# Mutating a nanobody against a Fibrella response regulator

The target is a LytR/AlgR family response regulator transcription factor from Fibrella.

Target sequence: MKRVPYKRGEQTFEPENVAYLIGESNYSHVHQVDGEVILSCRNLKWFEDQWPAFVRLHKSALINVNSIAYYATGESNRVVMTDNAELIIARRRVPEVFSLLAAKGITKKEDELAYDDSSSYM

Starting nanobody, numbered sequentially along the chain: QVQLVEYGGGSVQAGGYLRLSCVASGSTISTYLMGWYRQAPGKERELVASIFRDVLISYADSVKGRFTISRDNAKNTVYLQMNSLKPEDTAVYYCAARRLPRSAPDYWGQGTQVTVSS

Predicted complex (target, then binder):
């Protein structure tokens, strides 16, 4: 993956050091592979346009394919990262994302649905 | 200021289930990373589950597959569904709100006791 273009005074990120990004308005929370979270003044689209190995899961989530442990279906459709973070895949994105991840040989897991019946528990 | 109040704690047999809720007041929680923490007697407080922007979720290894965090932004409420409870899950459970990228929560609830008997 290529380096984010540098300007004087602007933060730079090496894509291999980034696990995933979470958007907030026009800002991005950059979650690094070392566990640090850095706020960037750039939005997700800016990173997405420059980092072809990253996959958009959601309007608010952009992930590094190399940091994925597995993806899962069931009560929610999501990607599970190597740091055990779970990232929800937007409903309209699920077919494309699952097809892409399957083509890359990433493991798929399936939920047991008994864990999330909130109407039955008190 | 954000005030957090936990509900739904109690006593249950091993293998049972409980659902905790955390009701926030004073400000919306939609922009916070919301988390559930627990503290057993003689142990340090540990993160159990967290949720940010309805898209980023994390669980402690000891509860993964058994617990589910969720939020309802319209009710300003966060939930923890706890299934297949074990005696080791006995603790006081706390709701917390953290403003990223800060490393520690800004607001804490008073906690609710969960007791799981064998």

All structures and outcomes here are computed predictions, plausible but unverified by measurement.

## Trial 1

In the starting design, the first reference, binder F52 rests against target I22 and H29. Binder V55 touches target I22, H58 and I88, with a backbone hydrogen bond to I88. Would F52M with V55Y be a gain or a loss for binding?

A large predicted loss. No reliable complex emerges, so neither CDR2 mutation can be singled out.

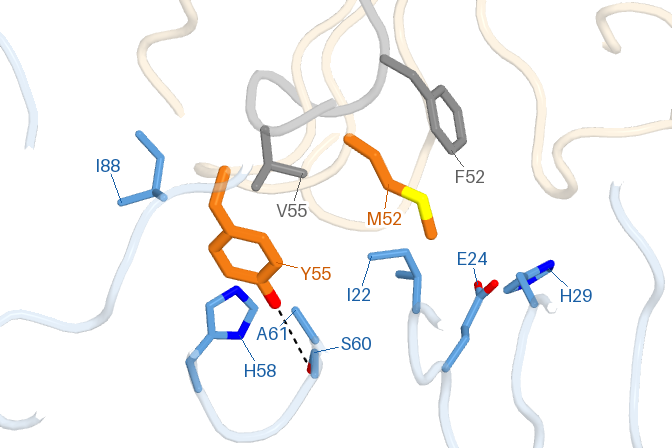
F52M and V55Y, with old side chains gray, new ones orange, and target residues including I22, H29 and I88 blue. Here and below, any dashes link polar atoms that lie close in one sampled model; a bond that most other predictions lack is treated as absent in the text.

## Trial 2

Binder L56 lies against target Y20, I22 and L87, while binder F52 meets target I22 and H29. Is F52Y with L56I likely to hurt the interaction?

Yes, it is predicted to hurt badly. The binder's placement becomes uncertain. Both mutations are conservative, suggesting that at least one position needs a precise shape.

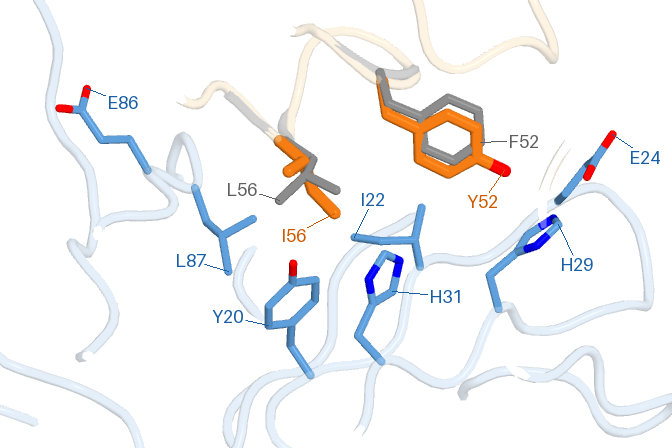
F52Y and L56I near target Y20, I22, H29 and L87.

## Trial 3

Binder T31 grazes target E24, binder L56 covers target Y20, I22 and L87, and binder Y59 leans on target E86. With T31D, L56N and Y59R, would the binder hold on more firmly?

No, far less firmly in the prediction, with no dependable contacts. Putting polar asparagine on a hydrophobic patch is a possible cause, though not isolated here.

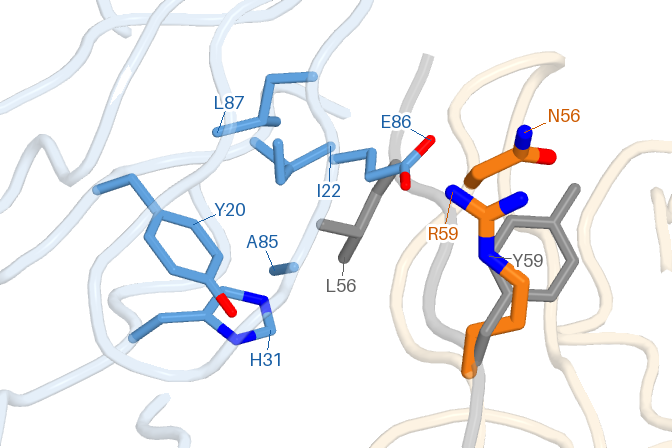
L56N and Y59R, overlaid on the reference pose, near target I22, E86 and L87.

## Trial 4

Is complex formation favoured or disfavoured by L56D alone, which replaces the binder leucine lying on target Y20, I22 and L87?

Strongly disfavoured, the model predicts, and no clear binding arrangement remains. Leucine probably fits this patch closely, whereas aspartate offers less nonpolar surface and a charge that is costly to bury.

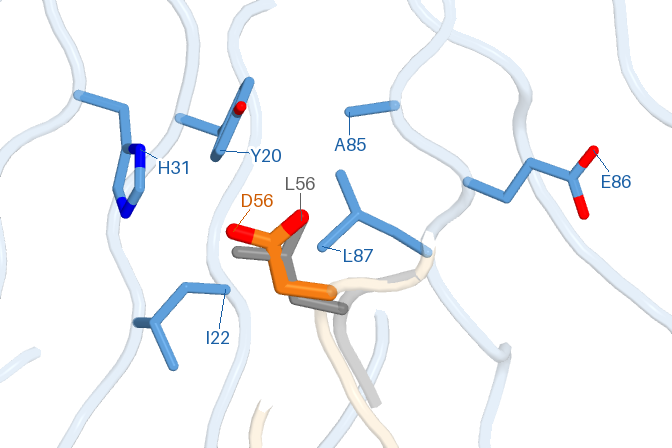
L56D, overlaid on the reference pose, beside target Y20, I22 and L87.

## Trial 5

Binder T31 and R99 only brush target E24, and binder P101 sits against target V37. Which label fits T31D, R99Y and P101G together: beneficial, detrimental or neutral?

Detrimental, by a wide predicted margin. The complex is too uncertain to show why. Glycine may loosen CDR3, or the more negative charge may suit target E24 poorly.

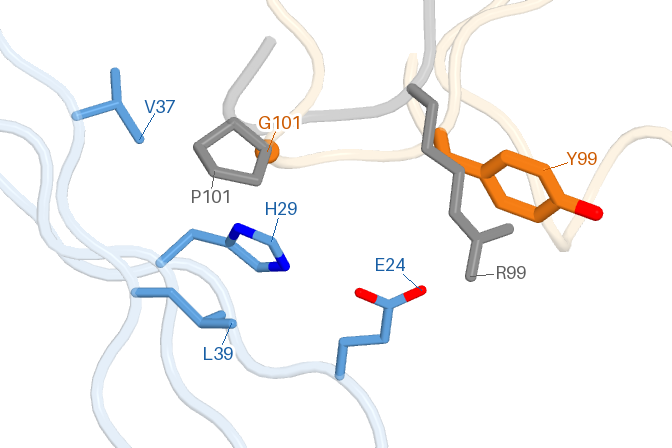
R99Y and P101G near target E24, H29 and V37.

## Trial 6

Binder T31 skims target E24, while binder V55 nestles among target I22, H58 and I88. Would T31K with V55L be a gain or a loss?

A large computed loss, leaving no trustworthy placement. The longer leucine might disturb the backbone pairing with target I88, but the lysine could also be responsible.

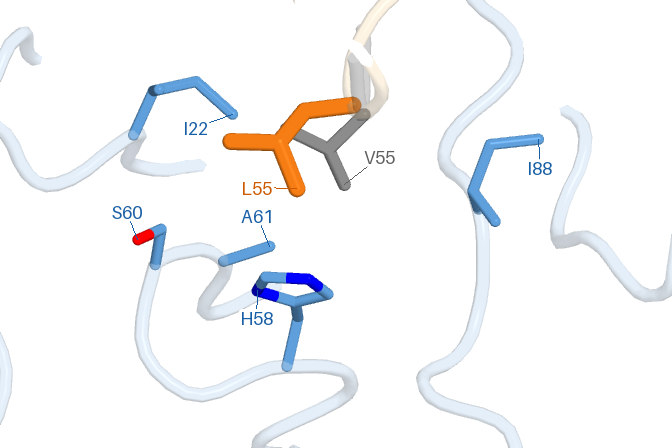
V55L among target I22, H58 and I88.

## Trial 7

In the binder's CDR3, L100 just reaches target H29, and P101 touches target V37. Is L100Y with P101D likely to hurt the interaction?

No, it should help greatly, and this design becomes the reference. Binder Y100 lies against target Y6, I22, H29 and H31 and hydrogen-bonds to H31. Binder D101 meets target Y6 and forms a salt bridge with target R8.

The binder shifts, bringing its Y37 to target M1 and its F52 and R53 to target E24. Its F52 leaves target H29, and its R53 and V55 leave target I22. Tyrosine's ring and hydroxyl plausibly suit the histidines, although this trial cannot divide the credit.

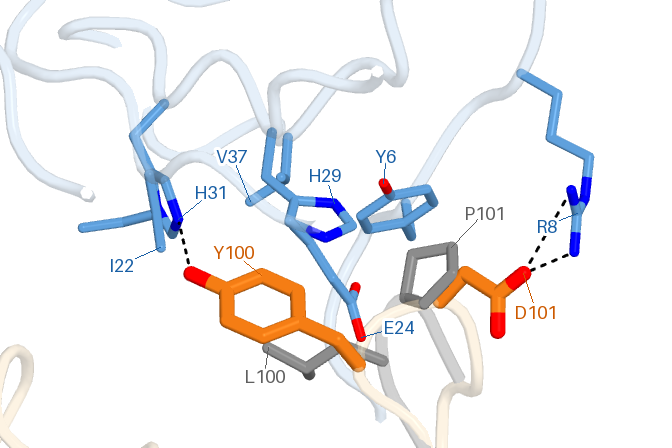
L100Y and P101D near target Y6, R8, H29 and H31.

## Trial 8

Binder Y100 contacts target Y6, I22, H29 and H31, and binder S103 touches target R3. Would Y100I with S103A give a firmer hold?

No, the expected hold is far weaker, and the binder cannot be placed with confidence. Isoleucine lacks tyrosine's ring and hydroxyl, a plausible cause, though S103A may contribute.

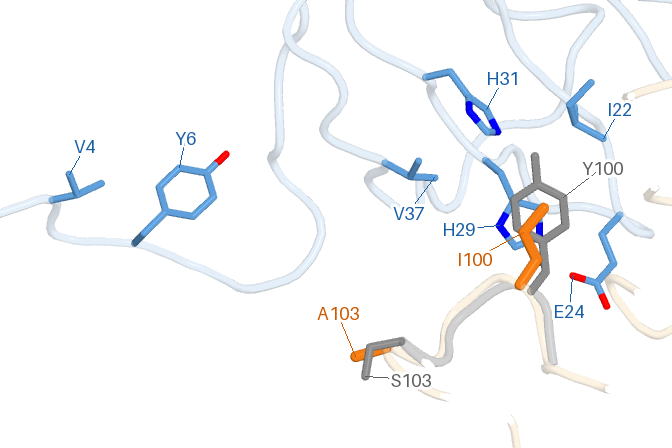
Y100I and S103A near target Y6, I22, H29 and H31.

## Trial 9

Binder L56 now touches target I22 and L87, binder Y59 target E86, and binder S103 target R3. Do L56S, Y59F and S103A together favour or disfavour complex formation?

They strongly disfavour it in the model, which yields no convincing complex. Small, polar serine may leave the hydrophobic patch uncovered, but the effects cannot be separated.

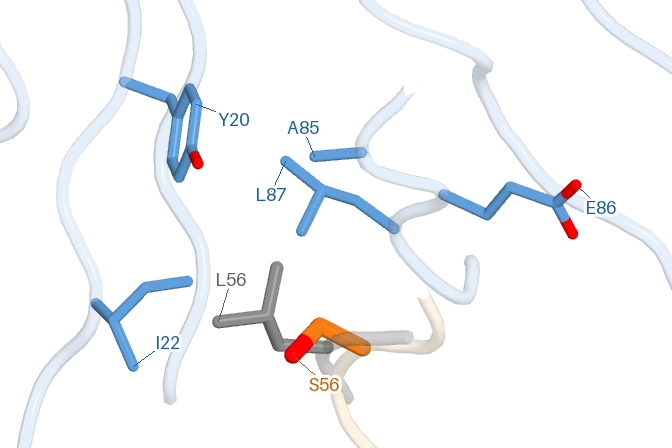
L56S beside target Y20, I22 and L87.

## Trial 10

Binder D54 hydrogen-bonds to target H58. Is D54V beneficial, detrimental or neutral?

Highly detrimental, as predicted by the model. Binder V54 loses that bond and only grazes target I88. Binder V55 trades packing on target S60 for I88, while binder Y37 and F52 lose target M1 and E24, respectively. The position probably needs a polar partner for the histidine, which valine cannot supply.

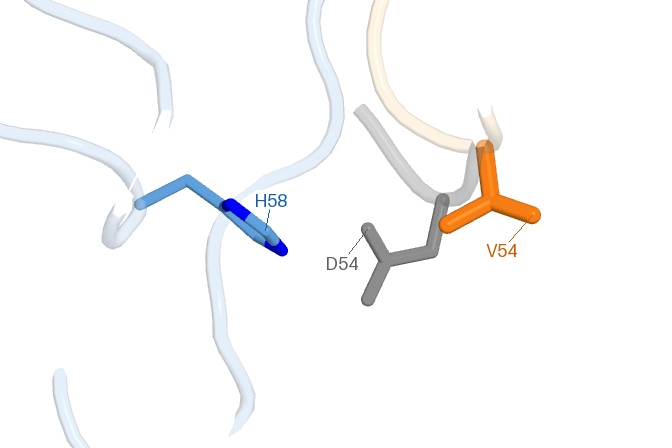
D54V beside target H58.

## Trial 11

Binder Y59 rests on target E86. Would Y59R alone be a gain or a loss?

A predicted gain, carried forward as the new reference. Binder R59 forms salt bridges with target E75 and E86, which apparently outweigh the nearby positive charge of target R78. As the binder shifts, its I57 settles against target E86, while its Y37, R53 and V55 lose contacts with target M1, E24 and S60, respectively.

This suggests that the other mutations drove the loss in trial 3, although the reference differs.

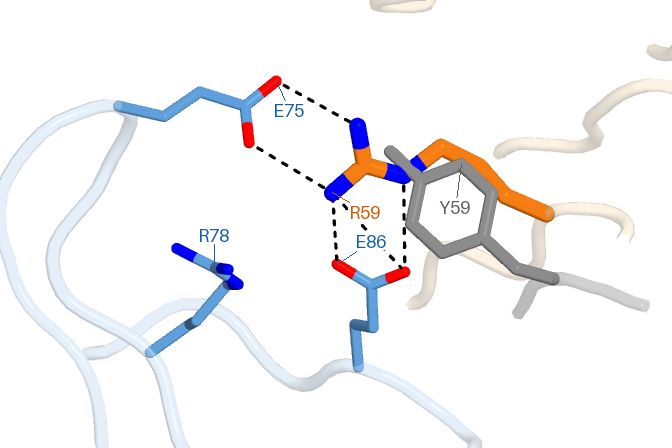
Y59R near target E75, R78 and E86.

## Trial 12

In this reference, binder D101 no longer has a lasting target contact. Is D101Y likely to hurt the interaction?

No, the modelled interaction stays about the same, and the reference keeps D101. Binder Y101 touches target H29, V37 and L39, with hydrogen bonds to H29 and the L39 backbone. These contacts do not explain why nothing is gained.

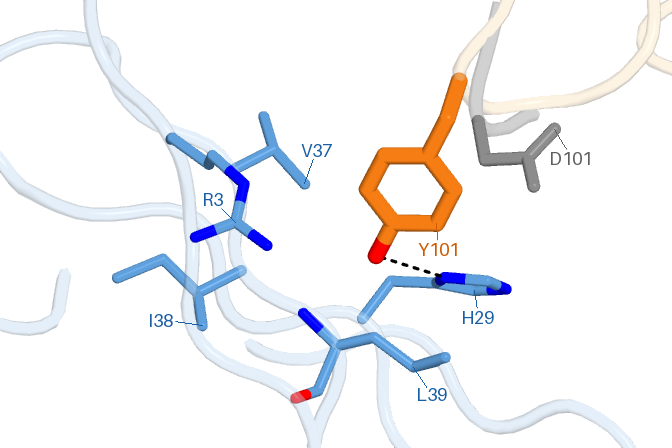
D101Y near target H29, V37 and L39.

## Trial 13

Binder L56 sits on target I22 and L87, while binder D101 lacks a regular partner. With L56F and D101P, would the binder grip more firmly?

No, the predicted grip is far weaker, with no well-defined complex. Phenylalanine is hydrophobic but may be too bulky here, and proline could also reshape CDR3.

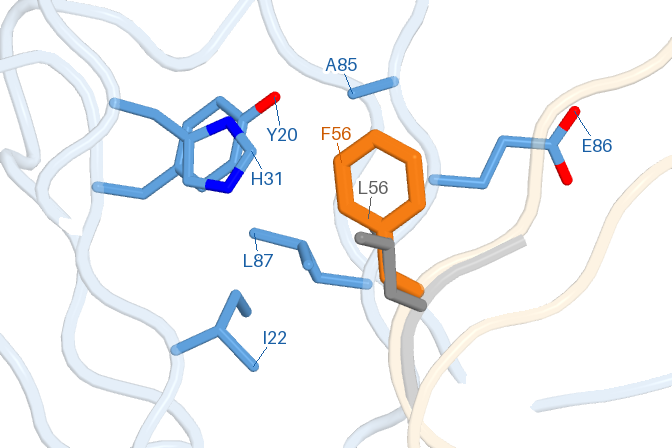
L56F beside target Y20, I22 and L87.

## Trial 14

Binder V55 touches target H58 and pairs with the backbone of target I88. Binder Y100 lies on target H29 and H31, hydrogen-bonding to the latter. Is complex formation favoured or disfavoured by V55H with Y100R?

Heavily disfavoured in the prediction, and no new contacts can be trusted. Either mutation could spoil the packing by introducing a more polar, differently shaped side chain.

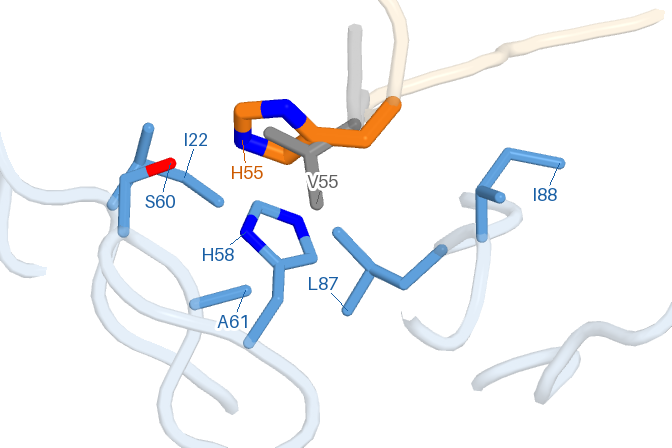
V55H near target H58, S60 and I88.

## Trial 15

Binder L56 contacts target I22 and L87. Which label suits L56I alone: beneficial, detrimental or neutral?

Severely detrimental, the model predicts, and the binder's position is unresolved. Isoleucine matches leucine in size but branches closer to the backbone, so shape seems to matter here beyond hydrophobicity.

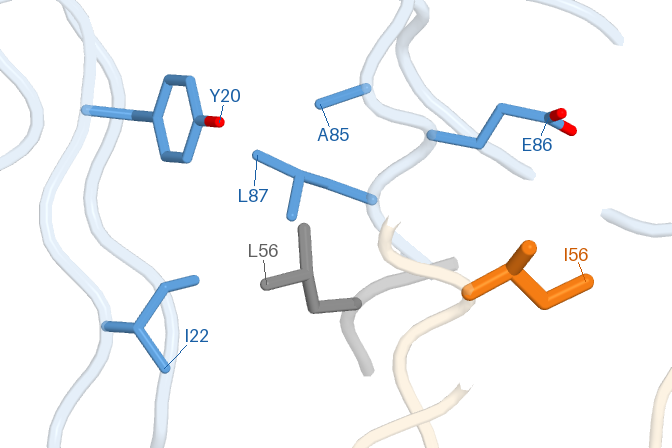
L56I, overlaid on the reference pose, beside target Y20, I22 and L87.

## Trial 16

Binder R53 sits near the like-charged target K59, while binder S58 and R102 make no persistent target contact. Would R53G, S58R and R102S together be a gain or a loss?

A computed gain, and all three enter the reference. The binder repositions, and its R58 forms a salt bridge with target D83, hydrogen-bonds to target Y20 and the D83 backbone, and rests on target A85. Binder G53 and S102 have no stable partners.

The new arginine is a plausible contributor, but so is relief of repulsion from target K59, and neither is tested alone.

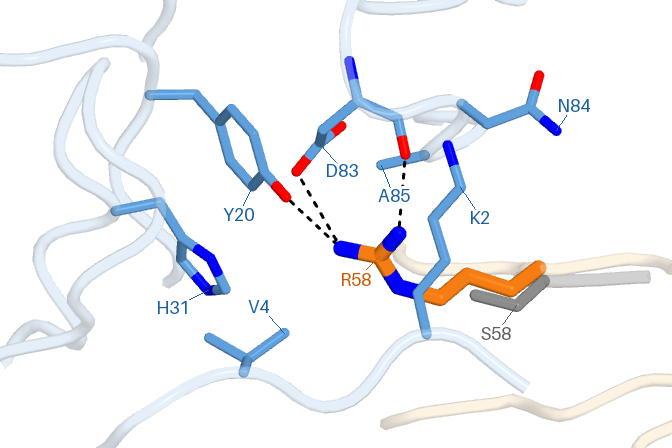
S58R near target Y20, D83 and A85.

## Trial 17

Binder R59 pairs with target E75 and E86, binder Y100 contacts target I22, H29 and H31, and binder D101 has no consistent partner. Would restoring the starting residues through R59Y, Y100L and D101P give a firmer hold?

No, the predicted hold is far weaker, so the reference stands. Binder Y59, L100 and P101 touch target E86, H29 and V37, respectively. The binder shifts: its V55 and L56 gain packing on target I88 and Y20, but its F52, I57 and K64 lose contacts with target E24, E86 and N84. The packing probably cannot replace the lost salt bridges and hydrogen bonds.

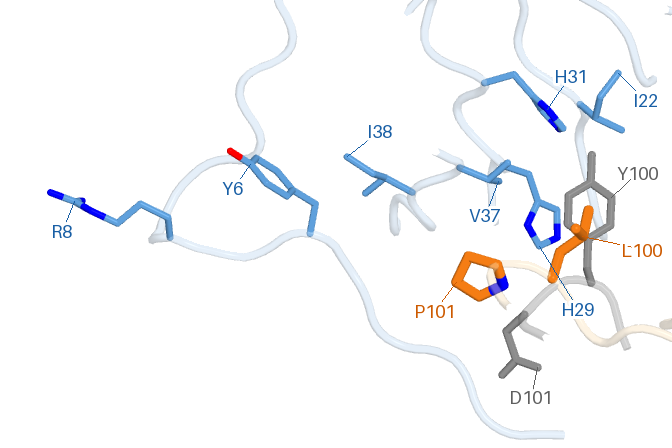
Y100L and D101P near target I22, H29, H31 and V37.

## The resulting design

The best design comes from trial 16 and is predicted to be far better than the start. It carries R53G, S58R, Y59R, L100Y, P101D and R102S.

Final sequence: QVQLVEYGGGSVQAGGYLRLSCVASGSTISTYLMGWYRQAPGKERELVASIFGDVLIRRADSVKGRFTISRDNAKNTVYLQMNSLKPEDTAVYYCAARRYDSSAPDYWGQGTQVTVSS

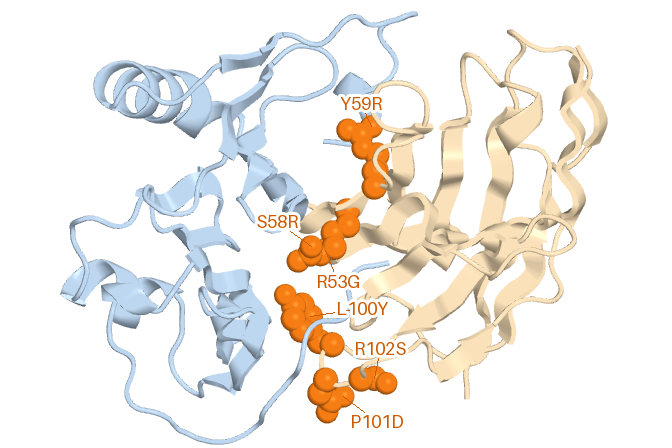
The final complex, with the target pale blue, the binder pale orange, and side chains that differ from the start as orange spheres.

## What this target wants

The predictions favour an interface built mainly on CDR2. Binder F52 and L56 cover target I22, with L56 also reaching target L87, and binder V55 and I57 pair with the backbone of target I88 and E86. Around these, the favoured side chains are polar: binder D54 for target H58, binder R59 for target E75 and E86, and, less certainly, binder R58 for target Y20 and D83.

In CDR3, they favour tyrosine at binder position 100, against target I22, H29 and H31, though it is never changed alone. Position 101 accepts aspartate or tyrosine about equally.

The predictions argue most directly against placing valine at binder position 54 or replacing L56, even with isoleucine. Mutations at binder F52, V55 and Y100 also warrant caution, although their losses always come alongside other changes.